A phenylalanine, set in a loop right beside a cysteine, was the most distinctive residue of this largely polar site on the ferredoxin-type protein NapF from Escherichia coli O157:H7. The binder was a nanobody. None of its variants was made or assayed, so structures and outcomes alike were computed predictions.

Target sequence: MKIDASRRGILTGRWRKASNGIRPPWSGDESHFLTHCTRCDACINACENNILQRGAGGYPSVNFKNNECSFCYACAQACPESLFSPRHTRAWDLQFTIGDACLAYQSVECRRCQDSCEPMAIIFRPTLSGIYQPQLNSQLCNGCGACAASCPVSAITAEYLHAH

Starting nanobody: EVQLLESGGGEVQPGGSLRLSCAASGFTFSDSMMSWYRQAPGKQREWVSTISKKGAATYAESVKGRFTISRDNAKNTLYLQMSSLRAEDTAVYYCAKIGRYSGYYIDSESAAKYWGQGTLVTVKP

Numbering ran sequentially along each chain and followed no antibody scheme. In the starting design, the first baseline, M33 of CDR1 rested against the target's C72. CDR2 met the target's E48, N49, Y73, A74, Q77 and R87, while CDR3 spread over a surface that included the target's E68, F71, E118 and N142.

The first mutant combined A to V at position 56 with Y to G at position 101, and probably left the nanobody binding more tightly. In CDR2, valine lay against the target's A74 as alanine had. In CDR3, glycine gave up the tyrosine's packing against the target's E68, E118, C144 and A146 but kept the backbone hydrogen bond to N142. The ring may have been an awkward neighbour for two carboxylates, though this pair alone could not assign the credit. Both mutations entered the baseline.

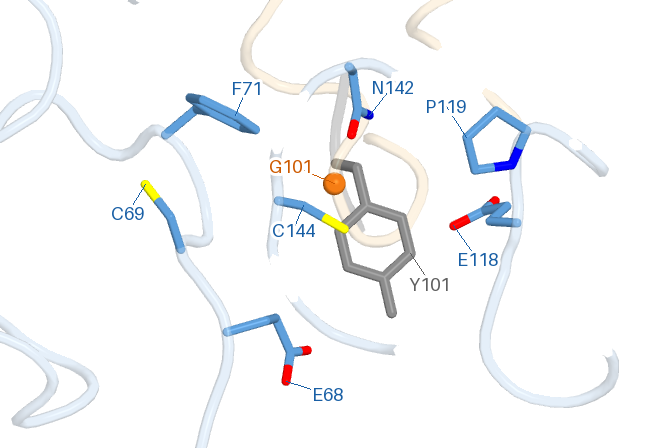
Y to G at position 101, with the old side chain in gray, the new residue in orange and target residues, including E68, E118, N142 and C144, in blue. Dashes in these pictures mark polar contacts in a single prediction; the text counts only contacts that most of the models share.

With K to Y at position 53, predicted affinity fell steeply. This CDR2 lysine had lain along the target's E48 and hydrogen-bonded to N49, whereas the mutant could not be placed reliably on the target. A rigid, neutral ring was presumably a poor substitute for a flexible cation beside a glutamate.

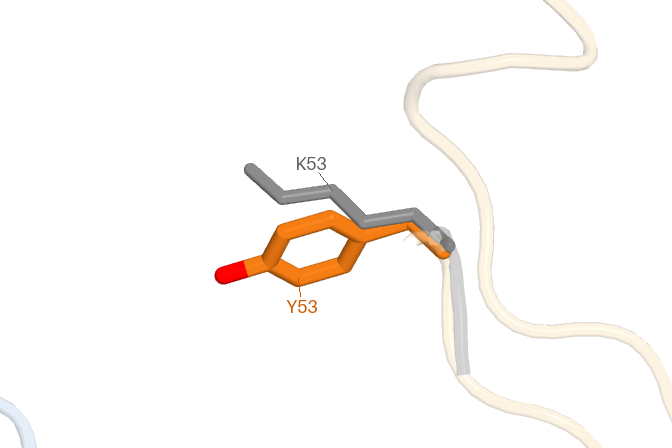
K to Y at position 53, with the old binder laid onto the new pose.

The mutant with V to A at position 56 performed on par with the baseline in the predictions. Either side chain reached the target's A74. Elsewhere, the binder's R100 and D107 gained packing against the target's E68 and H88 respectively, while its Y104 drew away from the target's R90. Valine stayed, but the tie pointed to the binder's G101 as the source of the earlier gain.

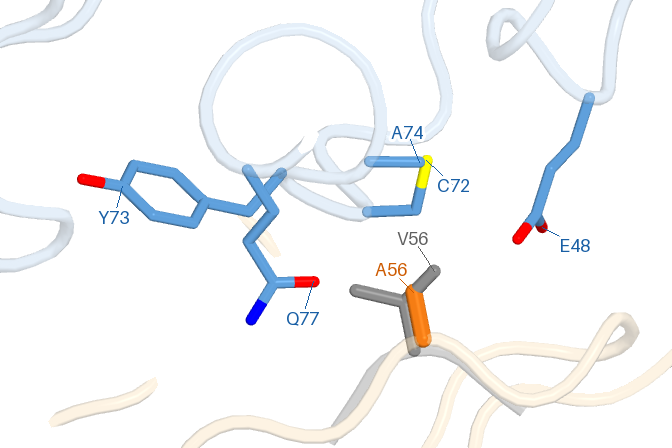
V to A at position 56, beside the target's Y73, A74 and Q77.

Introduced together, G to L at position 103 and D to Q at position 107 compromised the modelled affinity. The CDR3 glycine had only grazed the target's S70, F71 and R87, and leucine did no more than brush F71 and N142. Glutamine settled more closely against the target's H88 than aspartate had, and hydrogen bonds appeared elsewhere. The contacts did not explain the loss, and neither mutation was kept.

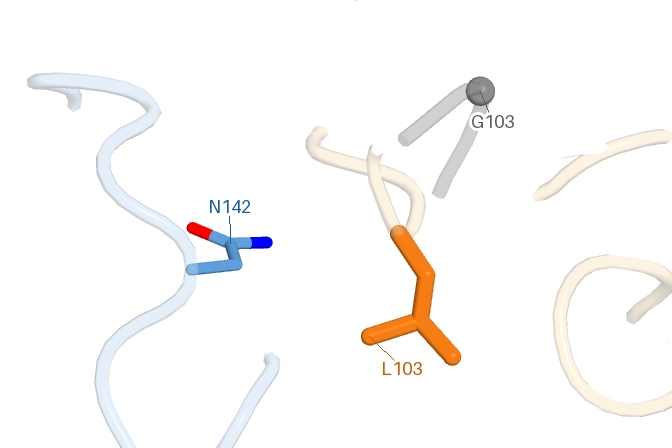
G to L at position 103 near the target's N142, with the old binder laid onto the new pose.

Following I to Y at position 106, the target was predicted to be bound better than by the baseline. Isoleucine had found no lasting partner from this CDR3 position, but tyrosine packed against the target's R87. An aromatic face suits the flat, charged end of an arginine, which plausibly accounted for the gain. The tyrosine was carried forward.

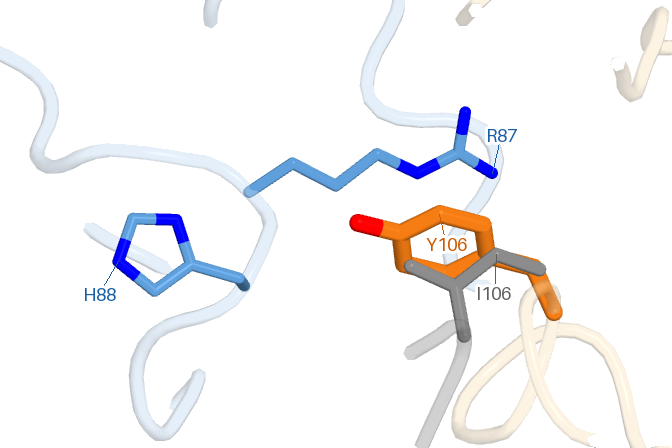
I to Y at position 106, with the target's R87 and H88.

Pairing K to N at position 53 with G to R at position 103 was predicted to leave the nanobody binding far less tightly. No dependable pose emerged to replace the one in which lysine met the target's E48 and N49 and glycine skirted F71. Either losing the lysine or crowding the glycine's position could have been responsible, and the baseline stood.

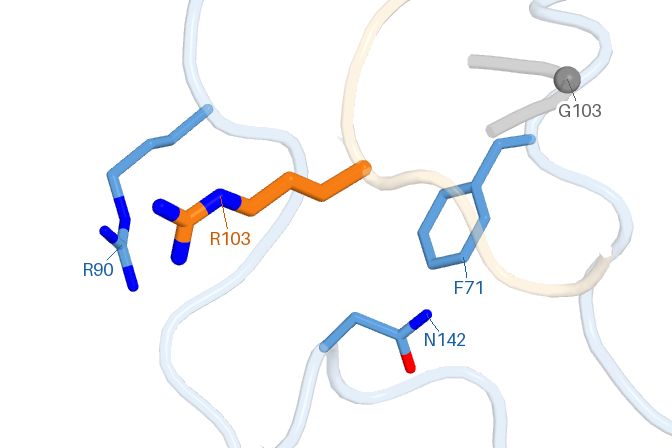
G to R at position 103 near the target's F71, R90 and N142, with the old binder laid onto the new pose.

With V to N at position 56 and R to K at position 100, computed affinity decreased. Asparagine traded valine's contact with the target's A74 for hydrogen bonds to Q77 and the C72 backbone. Lysine lay against the target's E68 and E118 without the arginine's salt bridge to E68, and the binder's Y104 lost its hydrogen bond to the target's A91 backbone. The new bonds apparently did not repay these losses.

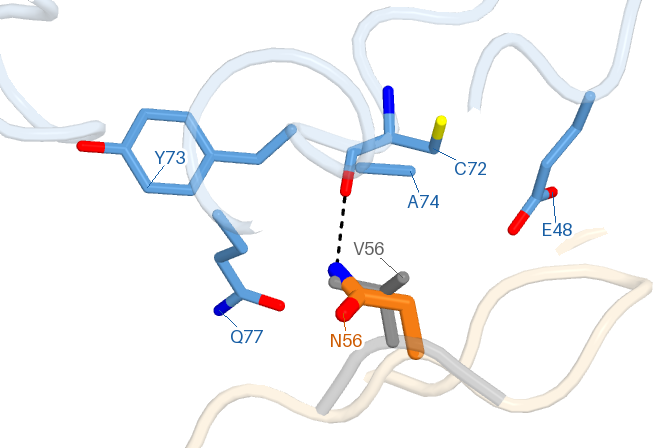
V to N at position 56, among the target's C72, A74 and Q77.

On its own, K to N at position 53 performed worse than the baseline in the modelling. Packing against the target's E48 and the hydrogen bond to N49 gave way to a backbone hydrogen bond with E48, suggesting that lysine's reach and charge mattered. The setback was smaller than when arginine had also occupied the binder's position 103, so that arginine had probably done harm too.

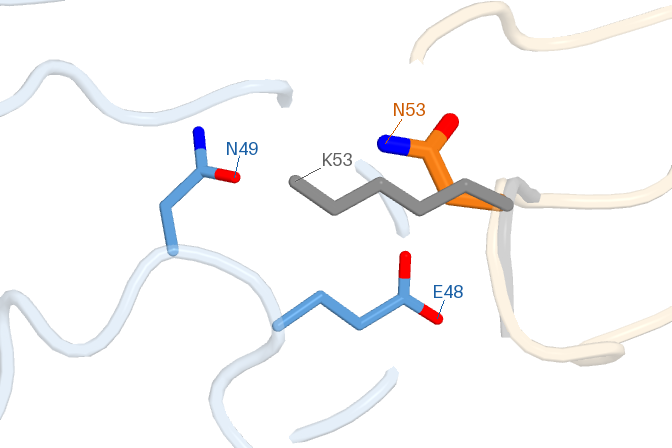
K to N at position 53, with the target's E48 and N49.

Introducing V to A at position 56 and Y to A at position 104 gave a slightly improved predicted affinity. The binder's A56 still touched the target's A74, and its A57 regained a backbone hydrogen bond to the target's Q77. At position 104, alanine kept the contact with the target's F71 while shedding those with A91 and N142, so the ring seemed dispensable. Neither mutation was tried alone on this baseline, and both were adopted.

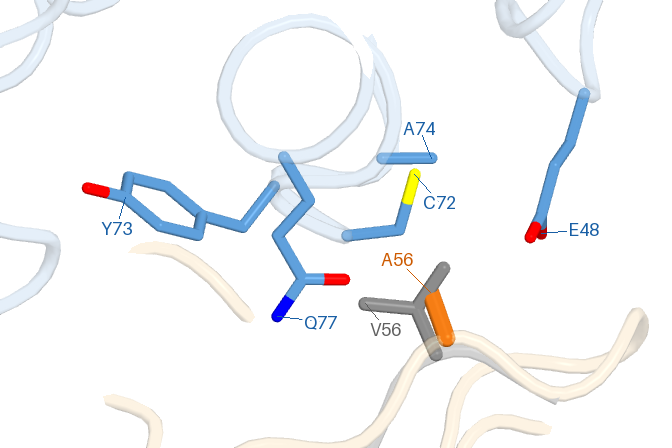
V to A at position 56, shown with the target's C72, A74 and Q77.

After K to H at position 113, the target was expected to be bound less well. The CDR3 lysine had formed a salt bridge with the target's E118, and histidine, shorter and mostly neutral, made no persistent contact. The binder's Y105 picked up that glutamate, but its G101 lost the hydrogen bond to the target's N142. A neutral partner seemed not to replace the charge pair, and lysine stayed.

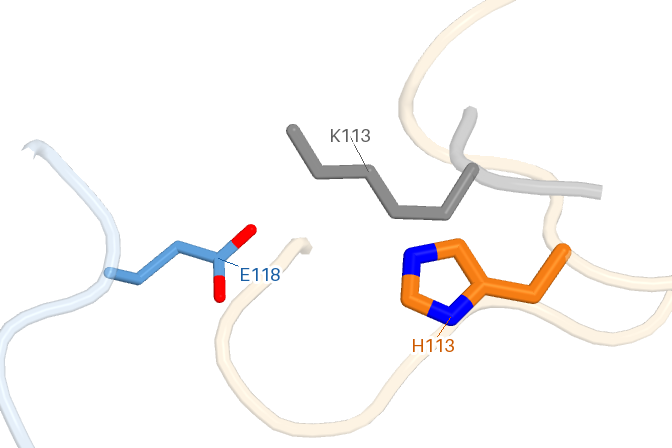
K to H at position 113, with the target's E118.

R to K at position 100 left the nanobody binding about as tightly, by prediction. This time lysine preserved the salt bridge to the target's E68, though without arginine's packing, and the binder's S102 gained a hydrogen bond to the target's E118. Either cation appeared to serve as long as the bridge formed, which cast suspicion on the earlier asparagine at position 56, or on that combination. The baseline kept arginine.

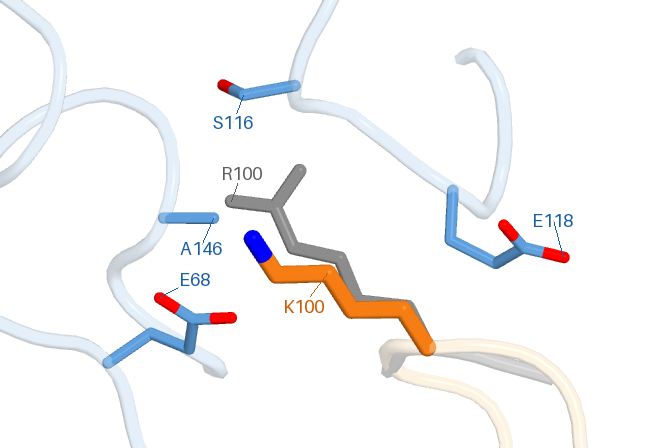
R to K at position 100, near the target's E68, S116 and E118.

With M to Q at position 33 and A to V at position 56, predicted affinity dropped. Glutamine kept methionine's contact with the target's C72 and added hydrogen bonds to R87 and the S70 backbone, while valine touched the target's Y73 as well as A74. However, the binder's A57 lost its bond to the target's Q77, and its K113 lost the bridge to the target's E118. Those losses may have outweighed the additions, and the pair was set aside.

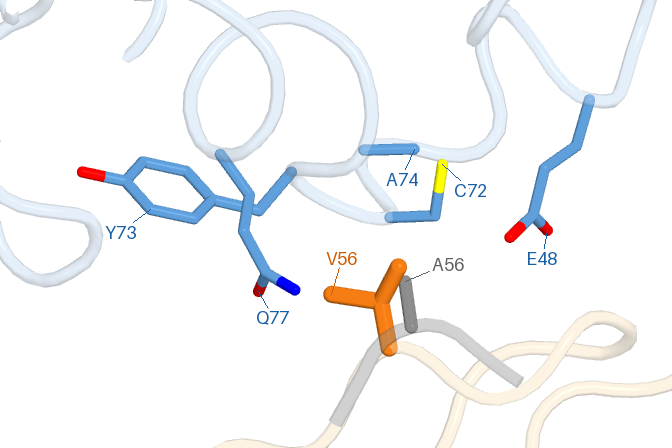
A to V at position 56, beside the target's Y73, A74 and Q77.

The mutant with M to R at position 33 fared far worse than the baseline in the predictions. Methionine had sat against the target's C72, and with arginine there was no trustworthy binding arrangement to inspect. A positive charge was probably unwelcome against that cysteine and so near the target's R87.

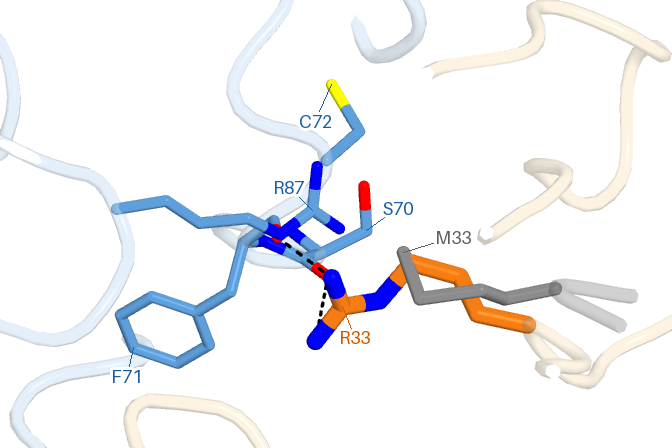
M to R at position 33, with the target's S70, F71, C72 and R87.

Introduced into CDR3, A to G at position 104 roughly conserved the computed affinity. The methyl contact with the target's F71 disappeared, glycine made a backbone hydrogen bond to the target's R87, and the pose shifted. The binder's M33 and W47 now reached the target's F71 and R87 respectively, while its T58, G101 and K113 lost their polar links. The exchanges apparently cancelled, and alanine remained.

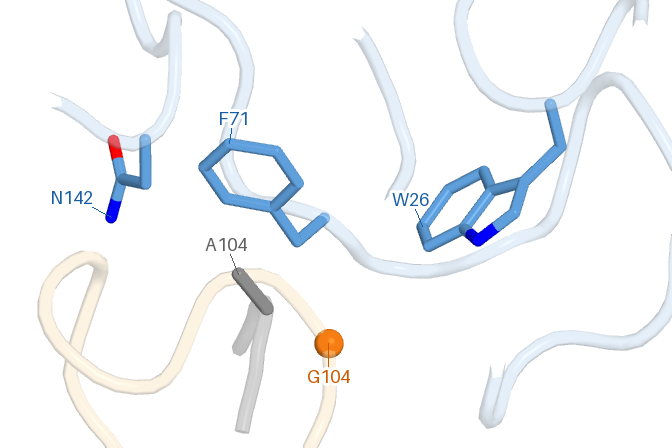
A to G at position 104, with the target's W26, F71 and N142.

Following M to N at position 33 and A to T at position 57, the target was predicted to be bound far more weakly. Methionine had covered the target's C72 and the alanine backbone had bonded to Q77, but the mutant's placement was too uncertain to read. A short amide may have been a poor replacement for methionine, or branched threonine may have disturbed CDR2; the two could not be separated.

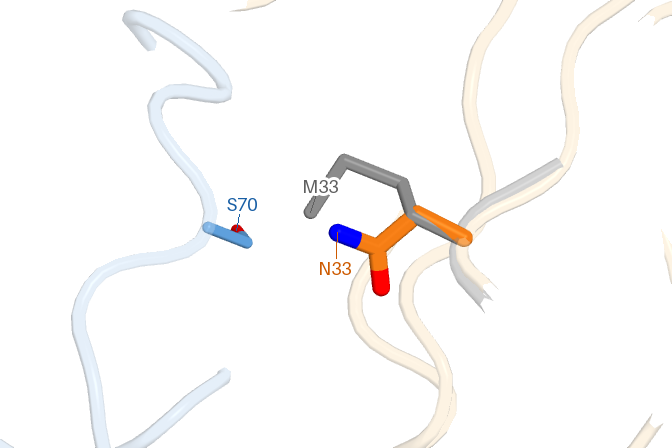
M to N at position 33 near the target's S70, with the old binder laid onto the new pose.

M to Q at position 33, taken alone, left the nanobody binding less tightly in the model. Glutamine again touched the target's C72 and hydrogen-bonded to R87 and the S70 backbone, and CDR3 gained bonds to the target's E118. The contacts alone did not account for the decline. Burying an amide costs it its bonds to water, and a preference for a nonpolar side chain fitted every substitution tried here.

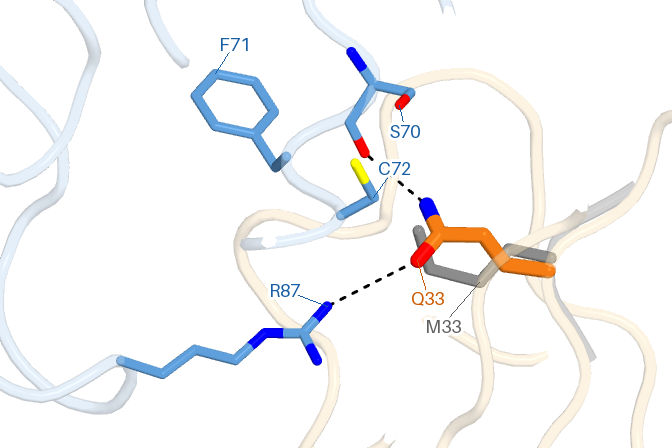
M to Q at position 33, among the target's S70, F71, C72 and R87.

With T to Y at position 50 and K to N at position 113, expected affinity decreased sharply. The CDR2 threonine had scarcely reached the target's R87, whereas tyrosine packed against it and hydrogen-bonded to it. Yet the binder's M33, K53 and T58 lost their packing against the target's C72, E48 and R87 respectively, as though the ring had displaced them. Asparagine also gave up the salt bridge to the target's E118, so the blame could not be assigned to either mutation alone.

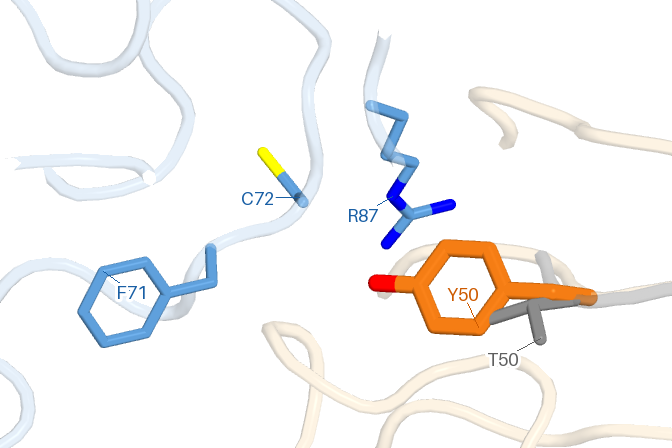
T to Y at position 50, with the target's F71, C72 and R87.

The best design overall was the baseline that carried Y to G at position 101, Y to A at position 104 and I to Y at position 106, with position 56 back at alanine. It ranked far above the start, and its interface was predicted with confidence.

Final nanobody: EVQLLESGGGEVQPGGSLRLSCAASGFTFSDSMMSWYRQAPGKQREWVSTISKKGAATYAESVKGRFTISRDNAKNTLYLQMSSLRAEDTAVYYCAKIGRGSGAYYDSESAAKYWGQGTLVTVKP

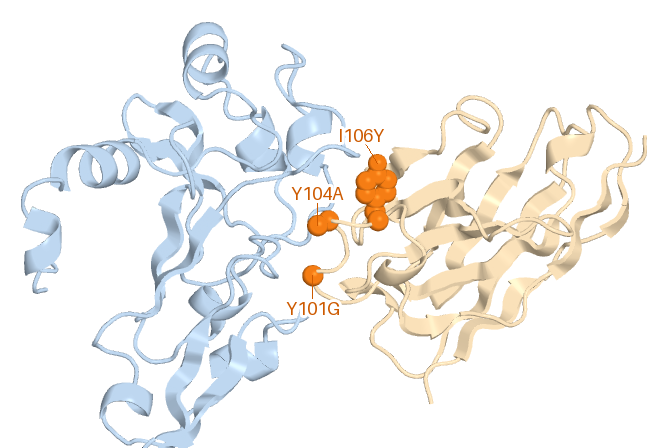
The whole final complex, with the target in pale blue, the binder in pale orange and the side chains that differ from the start as orange spheres.

The predictions favored a binder that met the target's glutamates with long, positive side chains: lysine at position 53 for E48 and neighbouring N49, arginine or lysine at 100 for E68, and lysine at 113 for E118. They favored methionine at 33 against the target's C72, and tyrosine at 106 joining threonine at 58 against the target's R87. The binder's S52 and K54 added to the hold on the target's E48, and its backbone at 57 and 101 bonded to the target's Q77 and N142. Small residues sufficed elsewhere, with glycine at 101, alanine or valine at 56, and alanine or glycine at 104.

The changes to avoid, by the same predictions, were polar or charged replacements at 33 and the loss of lysine at 53 or 113. Bulk at 50 or 103 also looked unfavorable, although it was only ever tried alongside other mutations. Extra hydrogen bonds were a poor guide, since several mutants gained them and still ranked below a baseline that kept its charge pairs and its methionine.